The binder covers a mixed surface on the CdiI immunity protein domain-containing protein from Janibacter. One side is helical, with hydrophobic patches among acidic residues. The other is built from strands and loops, with exposed aromatic and methionine side chains. A 70-residue minibinder lies across both, mainly through its second and third helices.

Target sequence, possibly one domain of the protein: MDLKLEYPALADLLSGGFNQDYEDIFGDAEDVLAMYAADPVFCARVPREVDQLVSTNEGAALDEALAALHNGYAYEAHGQTAREFLEMVAERALERTVAPVAPYSELVGQKVSSVVEGPPVGVVVGDTVVVFTSGMMCSASGGRGLTDVDQARLAIGQPVLWVGESNGGISIATARVRIFTPAGPNAPEPSFEIRQAAGHGLLRREADNR

Starting binder sequence: SDFLEEMSKEELEAFITFLALMAVRIRRELNEFPEDDKSEEKKELKKELKELSKIFFEAQDQLNEKEEEE

Predicted complex (target, then binder):
Amino acid sequence: MDLKLEYPALADLLSGGFNQDYEDIFGDAEDVLAMYAADPVFCARVPREVDQLVSTNEGAALDEALAALHNGYAYEAHGQTAREFLEMVAERALERTVAPVAPYSELVGQKVSSVVEGPPVGVVVGDTVVVFTSGMMCSASGGRGLTDVDQARLAIGQPVLWVGESNGGISIATARVRIFTPAGPNAPEPSFEIRQAAGHGLLRREADNR
Amino acid sequence: SDFLEEMSKEELEAFITFLALMAVRIRRELNEFPEDDKSEEKKELKKELKELSKIFFEAQDQLNEKEEEE
């Protein structure tokens, strides 16, 4: 069994976050964890992955499992057992877990069914369309070289794991894809609308009227 | 960092989240390279991730300062 398929969030952290150059790129272990804990999909998944891994592997088998996930963090050199390291990881993820705000919580568990190219781009989740009126960006596994719309299409068939709203923008995440409004200097003002996919029903509310 | 000081708490929270989500793409692309790969493409991705990480932590520091003022 390929452990990366069973433990995708841990594999990402252990091999990607704690890569050979992590101290130069991020800083110490707490800095790596702070970056990962800002990804709500990581926070939603990793406590369960840790619980599963530690409950099915004891002693040296747990060390071997971390090696099989290509772990680059020298937890023993920092005075930790593999279990203590994994418990620290889960703790940091739980400290940062943010529940979706209702009514957006109704989107969680529903599948992305299609993407409407626009303009404006629409991401269809069940019977709901999330309309990105000021732009949409994506970060997708396997999305290199794809447009943001094509990256969003990689989410089709996947359940939504998290939805968040901040500063008039929205973020939607599946296991493979993060779909979000741009933010920061020179980014367009974040804006989105919620509509019924059949062209009926009421807008949830105007996302940005500031 | 001058622009960070002028951002509101809500703007900083959105920016921090945005940077973390952008970093997911870069991290996954880097993870596809062999550990000993020396290509310019890999080096450029590491540089981009390092620059993004620096801004991410500067934004977090600024957010923490604003939260302490409350």
């Amino acid at each position: 069994m390929d452990l990366k398929l069973e433990y995708p969030a841990l594999a990402d952290l252990l091999s990607g976050g704690f890569n050979q150059d992590y101290e130069d790129i991020f800083g110490d272990a707490e800095d790596v964890l702070a970056m990962y804990a800002a990804d709500p999909v990581f926070c939603a998944r990793v406590p369960r992955e840790v619980d599963q891994l530690v409950s099915t592997n004891e002693g040296a088998a747990l060390d071997e499992a971390l090696a099989a996930l290509h772990n680059g963090y020298a937890y023993e050199a920092h005075g930790q057992t593999a279990r203590e390291f994994l418990e620290m990881v889960a703790e940091r993820a739980l400290e940062r877990t943010v529940a979706p705000v209702a009514p957006y919580s109704e989107l969680v568990g529903q599948k992305v069914s299609s993407v409407v190219e626009g303009p404006p781009v629409g991401v269809v989740v069940g019977d709901t369309v999330v309309v990105f009126t000021s732009g949409m960006m994506c970060s997708a596994s396997g999305g290199r070289g794809l447009t943001d719309v094509d990256q969003a299409r990689l989410a089709i068939g996947q359940p939504v794991l998290w939805v968040g709203e901040s500063n008039g923008g929205i973020s939607i995440a599946t296991a493979r894809v993060r779909i979000f409004t741009p933010a920061g200097p020179n980014a367009p003002e974040p804006s989105f609308e919620i509509r019924q996919a059949a062209g009926h029903g009421l807008l949830r509310r105007e996302a940005d009227n500031r | 960092s001058d622009f960070l000081e002028e951002m509101s708490k809500e703007e900083l929270e959105a920016f921090i989240t945005f940077l973390a989500l952008m970093a997911v793409r870069i991290r996954r692309e880097l993870n596809e390279f062999p550990e000993d790969d020396k290509s310019e493409e890999k080096k450029e991705l590491k540089k981009e991730l390092k620059e993004l990480s620096k801004i991410f932590f500067e934004a977090q520091d600024q957010l923490n300062e604003k939260e302490e003022e409350e």

All structures and binding effects here are inferred by computation, not observed in experiments. Each design adds mutations to the reference, the best binder so far, and is compared with it. Residues belong to the binder unless identified as the target's.

## Design 1

In helix 2, p.Phe18Tyr changes a ring resting on target Phe180, Pro182 and Ala183, and p.Ala23His enlarges a residue grazing target Met35. In helix 3, p.Glu41Gln has no stable contact to lose.

The design scores below the starting binder, which remains the reference. Tyr18 adds target Met137 and His23 packs against target Phe26, Met35 and Tyr36, so these extra contacts do not explain the decline.

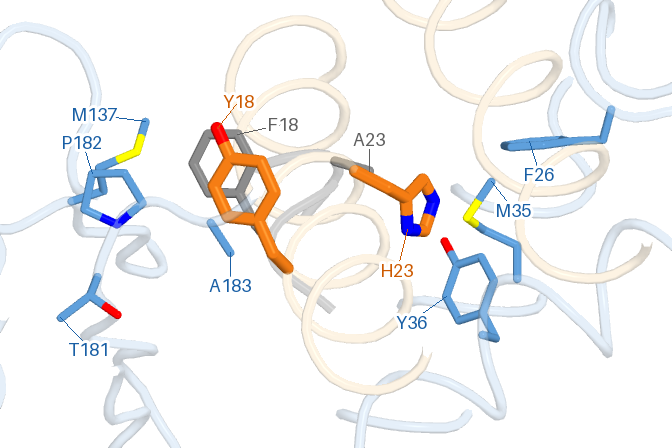
p.Phe18Tyr and p.Ala23His near target Met35, Tyr36, Met137 and Pro182, with old side chains gray, new ones orange and target residues blue. The close-ups each come from a single predicted structure, whose polar contacts are dashed; the text goes by what most predictions agree on, which may be fewer bonds.

## Design 2

Three mutations fall in helix 2: p.Leu21Met, where leucine lies against target Arg178 and Phe180; p.Met22Phe, where methionine meets target Met137 and Phe180; and p.Leu30Ile, without a steady partner.

The modelled interface improves greatly, and all three enter the reference. Met21 adds target Ser171 and hydrogen-bonds through its backbone to target Ser139, while Phe22 keeps the same partners. Unbranched methionine may fit the strand surface better than leucine, though its effect is not isolated.

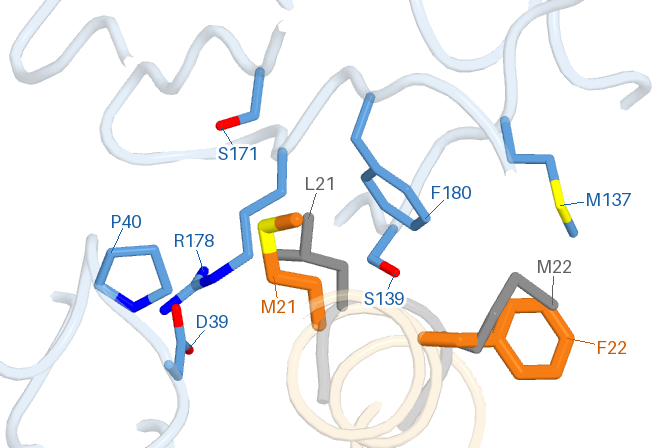
p.Leu21Met and p.Met22Phe beside target Met137, Ser139, Ser171, Arg178 and Phe180.

## Design 3

The mutation p.Arg27Leu removes a helix 2 side chain that touches target Gly16 and hydrogen-bonds to target Tyr36. In helix 3, p.Leu49Trp changes a contact with target Ile25 and Phe26, and p.Phe56Val one with target Ala34, Met35 and Ala38.

This is a far poorer predicted binder, and it is dropped. No reliable pose emerges. Lost hydrogen bonding, crowding by tryptophan and a gap left by valine are all plausible causes.

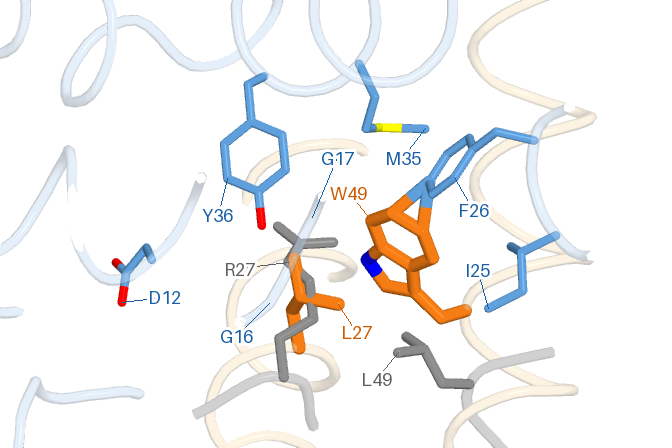
p.Arg27Leu and p.Leu49Trp with target Gly16, Ile25, Phe26 and Tyr36.

## Design 4

Here p.Ala14Pro and p.Val24Ile alter helix 2, where Ala14 touches target Asn167 and Val24 touches target Ser139 and Arg178. With them, p.Phe56Leu replaces the ring on target Ala34, Met35 and Ala38.

The set is predicted to destabilize the complex severely, so the reference stands. The binder cannot be placed with confidence. Proline lacks the amide hydrogen a helix needs and may distort helix 2, but either other mutation could contribute.

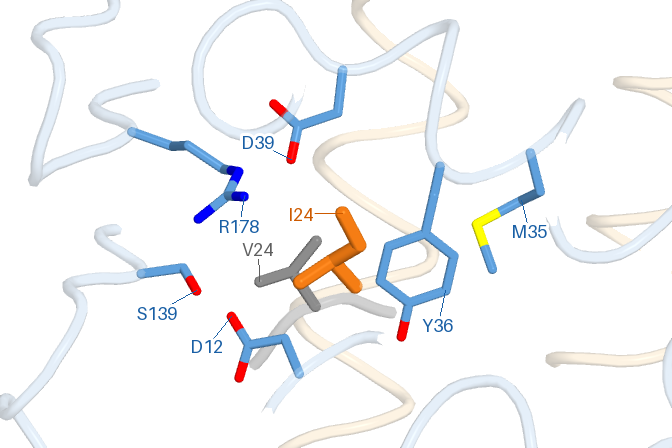
p.Val24Ile among target Tyr36, Asp39, Ser139 and Arg178.

## Design 5

Early in helix 2, p.Glu10Ile and p.Glu11Tyr replace glutamates that respectively pack against and brush target Asn167. In the following loop, p.Glu35Trp replaces one that skims target Gln20.

By the score, the design is much inferior and is set aside. The new side chains make only glancing contacts, and Phe15 and Phe18 lose packing on the target loop around Pro182 and Pro185. Trading soluble residues for hydrophobic ones probably offers little where they cannot be buried.

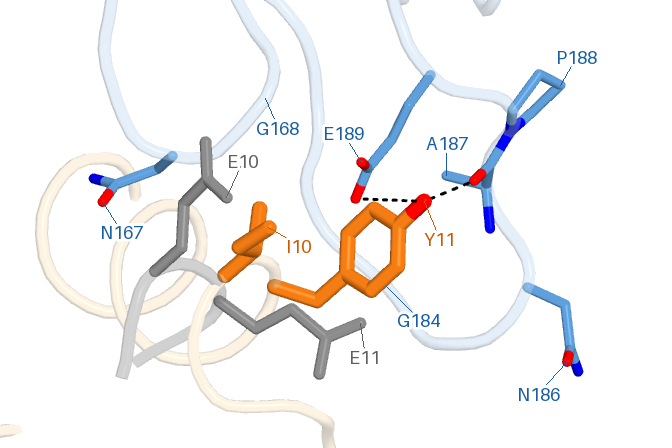
p.Glu10Ile and p.Glu11Tyr near target Asn167, Gly184 and Ala187.

## Design 6

The loop mutation p.Phe33Glu removes a ring lying on target Arg144. In helix 3, p.Lys46Arg exchanges a lysine that pairs with target Asp21 and touches target Ile25.

The score is essentially level, and the reference is unchanged. Arg46 preserves the salt bridge and the packing, as suits a swap of positive side chains. Glu33 finds no lasting partner, which suggests the ring's contact is dispensable.

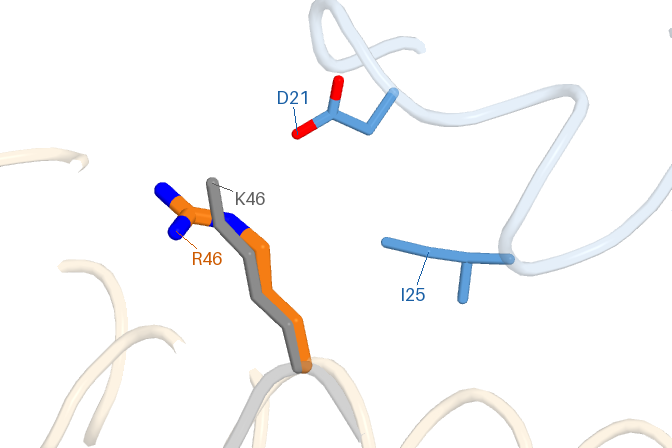
p.Lys46Arg with target Asp21 and Ile25, the old binder superimposed on the new pose.

## Design 7

With p.Arg27Ser, the residue against target Gly16 and Tyr36 shrinks. In helix 3, p.Lys42Ile changes a residue with no regular contact, and p.Phe56Ile the ring on target Ala34, Met35 and Ala38.

The modelled interface deteriorates sharply, and none is kept. Ser27 retains arginine's listed partners and hydrogen bond, though not its charge. Ile56 reaches only target Met35, and Met21 loses its bond to target Ser139. A branched aliphatic side chain may cover the helical patch less well than a flat ring.

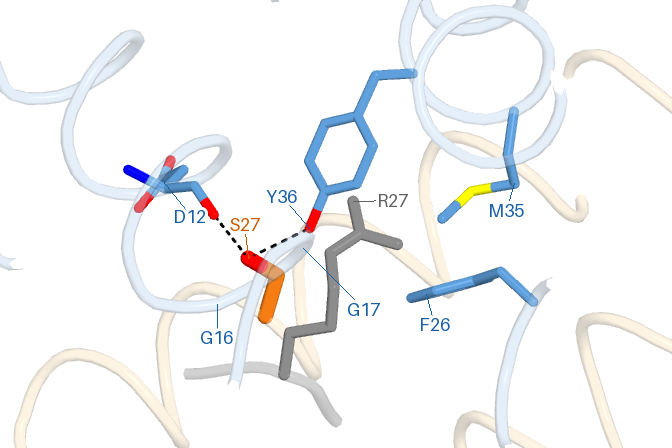
p.Arg27Ser beside target Asp12, Gly16 and Tyr36.

## Design 8

In helix 2, p.Glu29Leu replaces an acid packed on target Arg144. In helix 3, p.Glu44Ala and p.Gln60Met alter residues with no persistent target contact.

The result scores far below the reference and is discarded. It has no trustworthy pose, and the old contacts explain little. Removing three polar side chains might affect the binder's own structure.

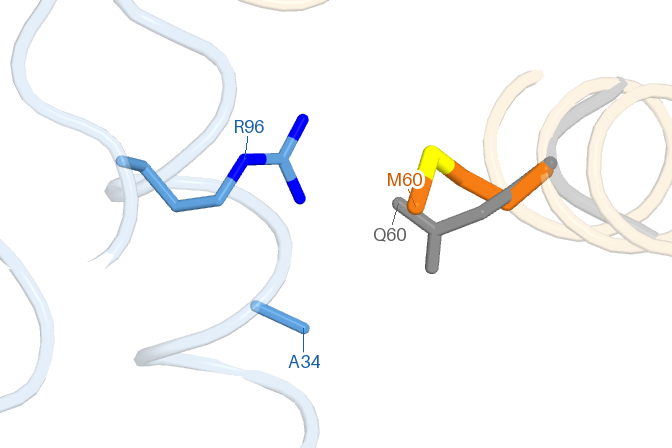
p.Gln60Met near target Ala34 and Arg96, the variant superimposed on the earlier design's pose.

## Design 9

The mutation p.Ala14Glu puts an acid where alanine touches target Asn167. Its companion, p.Glu65Ala, sits late in helix 3 without a steady partner.

Predicted binding is much poorer, and the reference stays. Glu14 hydrogen-bonds to target Trp162, but the binder shifts, and Phe15 and Phe18 lose contacts. A negative charge may be unwelcome near target Glu165.

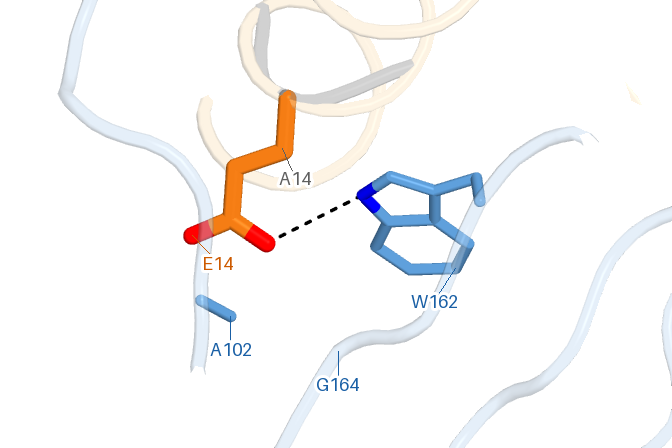
p.Ala14Glu with target Ala102, Trp162 and Gly164, the old binder superimposed on the new pose.

## Design 10

In helix 2, p.Thr17Val swaps a hydroxyl for a methyl at a residue touching target Pro40. In helix 3, p.Phe57Asn removes a ring lying on target Asp31.

The pair is predicted to stabilize the complex and joins the reference. Val17 packs against target Pro40, Val98 and Trp162, while Asn57 only brushes target Phe26 and Asp31. Phe15 leaves target Gly184 and Pro185 as Ala14 gains target Gly164 and Glu165. Valine plausibly suits its nonpolar neighbours better than threonine, although Asn57 may share the credit.

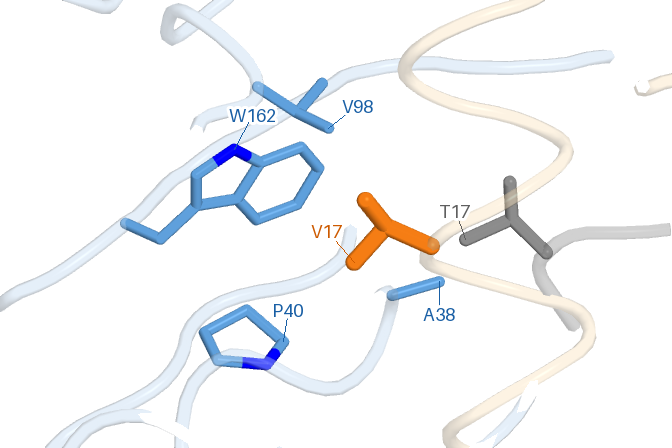
p.Thr17Val among target Ala38, Pro40, Val98 and Trp162.

## Design 11

Ala14, now against target Trp162, Gly164 and Glu165, undergoes p.Ala14Glu. Alongside it, p.Val17Thr reverses the change at target Pro40, Val98 and Trp162, and p.Phe22Met the one at target Met137 and Phe180.

This combination is far inferior by the score and goes no further. Glu14 and Met22 hold no steady contacts, Thr17 loses target Val98, and Phe18 leaves target Phe180. Glutamate at 14 is again a suspect, with weaker hydrophobic packing another.

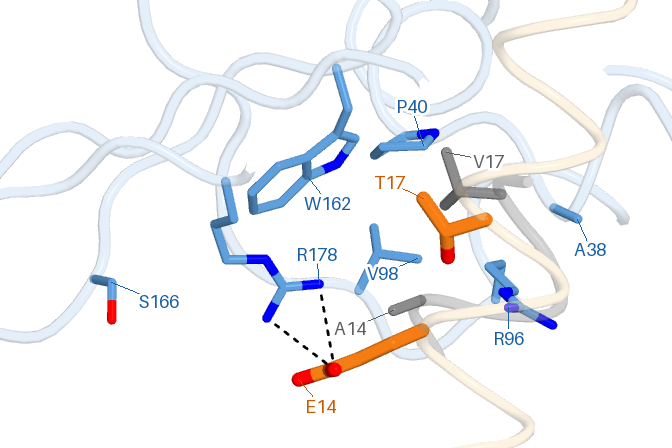
p.Val17Thr and p.Ala14Glu near target Pro40, Val98, Trp162 and Ser166.

## Design 12

The same alanine, against target Trp162, Gly164 and Glu165, undergoes p.Ala14Gln. It is joined by p.Phe22Met, at target Met137 and Phe180, and p.Val24Ala, at target Arg178.

This is a better predicted binder and becomes the reference. Gln14 hydrogen-bonds to the backbone of target Ala99 and Glu165 and packs on target Val101 and Trp162. Met22 and Ala24 keep their predecessors' partners. Unlike glutamate, glutamine is neutral and can donate hydrogen bonds, which may explain the contrast. Met22 appears in both this design and design 11, so it alone cannot account for either outcome.

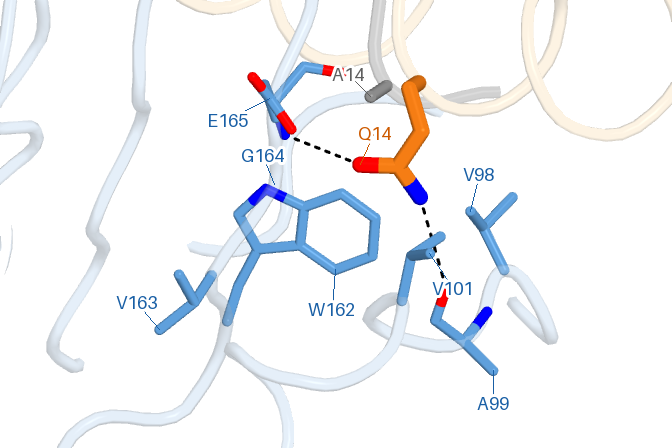
p.Ala14Gln with target Ala99, Val101, Trp162 and Glu165.

## Design 13

The mutation p.Ala24Glu places an acid against target Arg178. Next door, p.Arg25Tyr replaces an arginine that packs on target Met137 and Phe180, bonds to the backbone of target Cys138 and pairs with target Asp148. In helix 3, p.Ser53Trp enlarges a residue bonded to the backbone of target Phe26.

The design scores below the reference and is not retained. Glu24 gains a salt bridge to target Arg178 but approaches the like charge of target Asp12. Trp53 keeps the backbone bond and adds packing. Tyr25 still packs but loses both polar interactions, a likely cost.

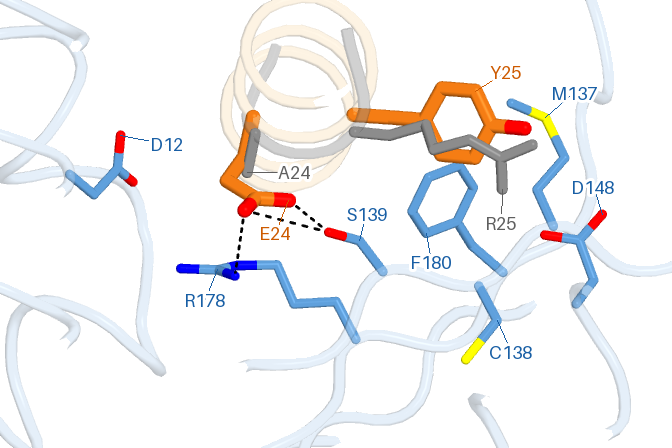
p.Arg25Tyr and p.Ala24Glu with target Asp12, Cys138, Asp148 and Arg178.

## Design 14

Here p.Phe18Ile removes the ring against target Phe180, and p.Lys46Glu reverses a charge that now only grazes target Asp21.

A large destabilization of the complex is predicted, leaving the reference in place. No dependable pose is found. Lost aromatic packing and repulsion between acids are both possible reasons.

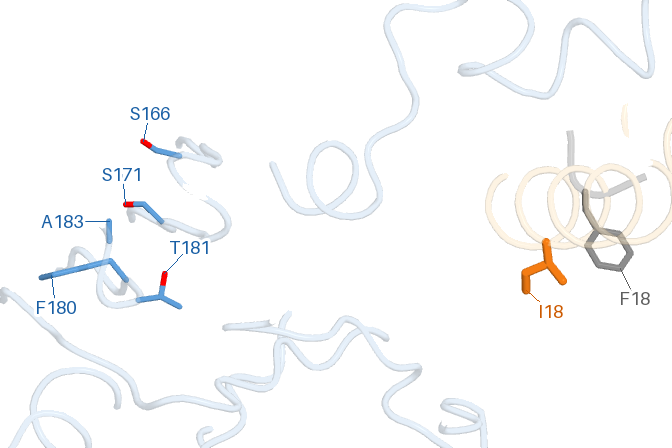
p.Phe18Ile near target Ser171, Phe180 and Ala183.

## Design 15

Two contacts grow: p.Ala24Tyr at target Arg178, and p.Leu49Trp at target Ile25 and Phe26.

The design scores far lower and is abandoned. Its placement is uncertain, but crowding is a reasonable inference. Both designs with Trp49 fare badly, as does each with a residue larger than valine at 24, always alongside other mutations.

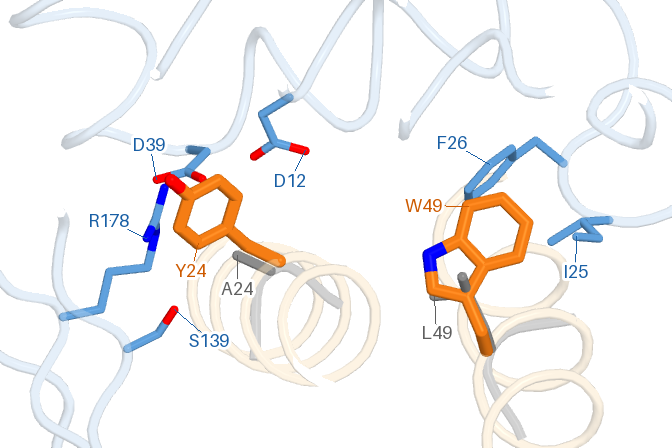
p.Ala24Tyr and p.Leu49Trp near target Ile25, Phe26 and Arg178, the variant superimposed on the earlier design's pose.

## Design 16

The mutation p.Arg25Lys alters the link to target Cys138 and Asp148, while p.Arg27Tyr removes a salt bridge to target Asp12 and a hydrogen bond to target Tyr36. In addition, p.Phe56Gln makes the contact with target Ala34, Met35 and Ala38 polar.

The variant is a much poorer predicted binder, so the reference holds. No convincing pose results. Lysine keeps the charge but lacks arginine's spread of hydrogen-bond donors, and changing three well-connected residues together may be too disruptive.

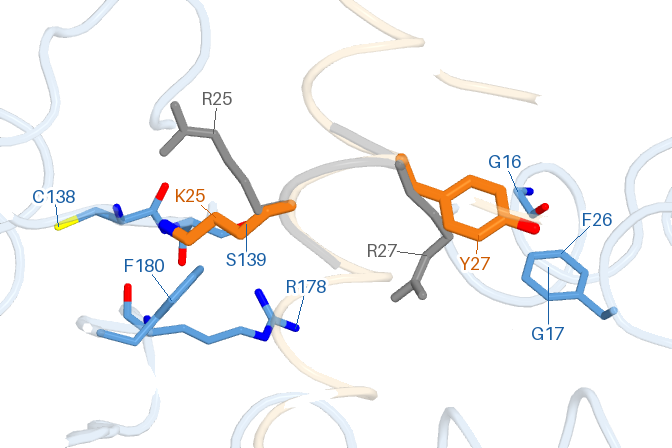
p.Arg27Tyr and p.Arg25Lys near target Gly16, Cys138 and Arg178, the variant superimposed on the earlier design's pose.

## Design 17

With p.Val17Met, the residue against target Pro40, Val98 and Trp162 lengthens. With p.Met21Arg, a charge replaces the methionine among target Pro40, Trp162, Ser171, Arg178 and Phe180.

The modelled interface deteriorates greatly, and both are rejected. The binder shifts, Met17 keeps only target Pro40, and Arg21 has no stable partner. Arginine probably fits poorly in a largely nonpolar site beside target Arg178.

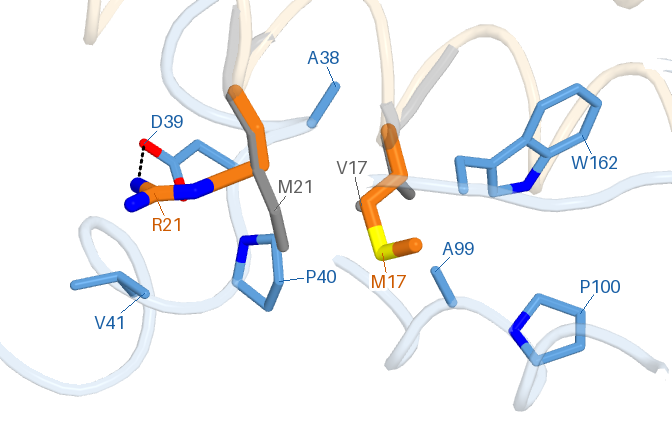
p.Met21Arg and p.Val17Met near target Asp39, Pro40 and Trp162, the old binder superimposed on the new pose.

## The resulting binder

Design 12 is the best overall, scoring far above the start with a confidently modelled interface. It carries p.Ala14Gln, p.Thr17Val, p.Leu21Met, p.Val24Ala, p.Leu30Ile and p.Phe57Asn, with position 22 back at methionine.

Final binder sequence: SDFLEEMSKEELEQFIVFLAMMAARIRREINEFPEDDKSEEKKELKKELKELSKIFNEAQDQLNEKEEEE

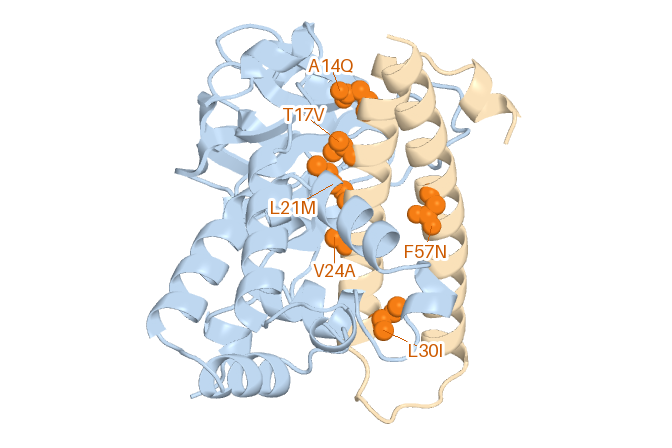
The final complex, with the target pale blue, the binder pale orange and side chains that differ from the start as orange spheres.

## What this target wants

The predictions favor a hydrophobic face on helix 2: Val17 and Met21 against target Pro40 and Trp162, with Phe18 and methionine or phenylalanine at 22 against target Phe180. Polar side chains flank it. Neutral Gln14 reaches the target backbone, Arg25 pairs with target Asp148, and Arg27 with target Asp12. Position 24 appears to need a small residue.

On helix 3, the predictions favor Leu49 on target Ile25 and Phe26, and Phe56 on target Ala34, Met35 and Ala38. Every design replacing Phe56 scores far lower. Lys50 pairs with target Asp24 but is never varied.

They disfavor glutamate or proline at 14, arginine at 21, bulk at 24 or 49, loss of Arg25 or Arg27, and hydrophobic replacements at the polar rim. Because every design combines mutations, these remain inferred preferences for individual positions.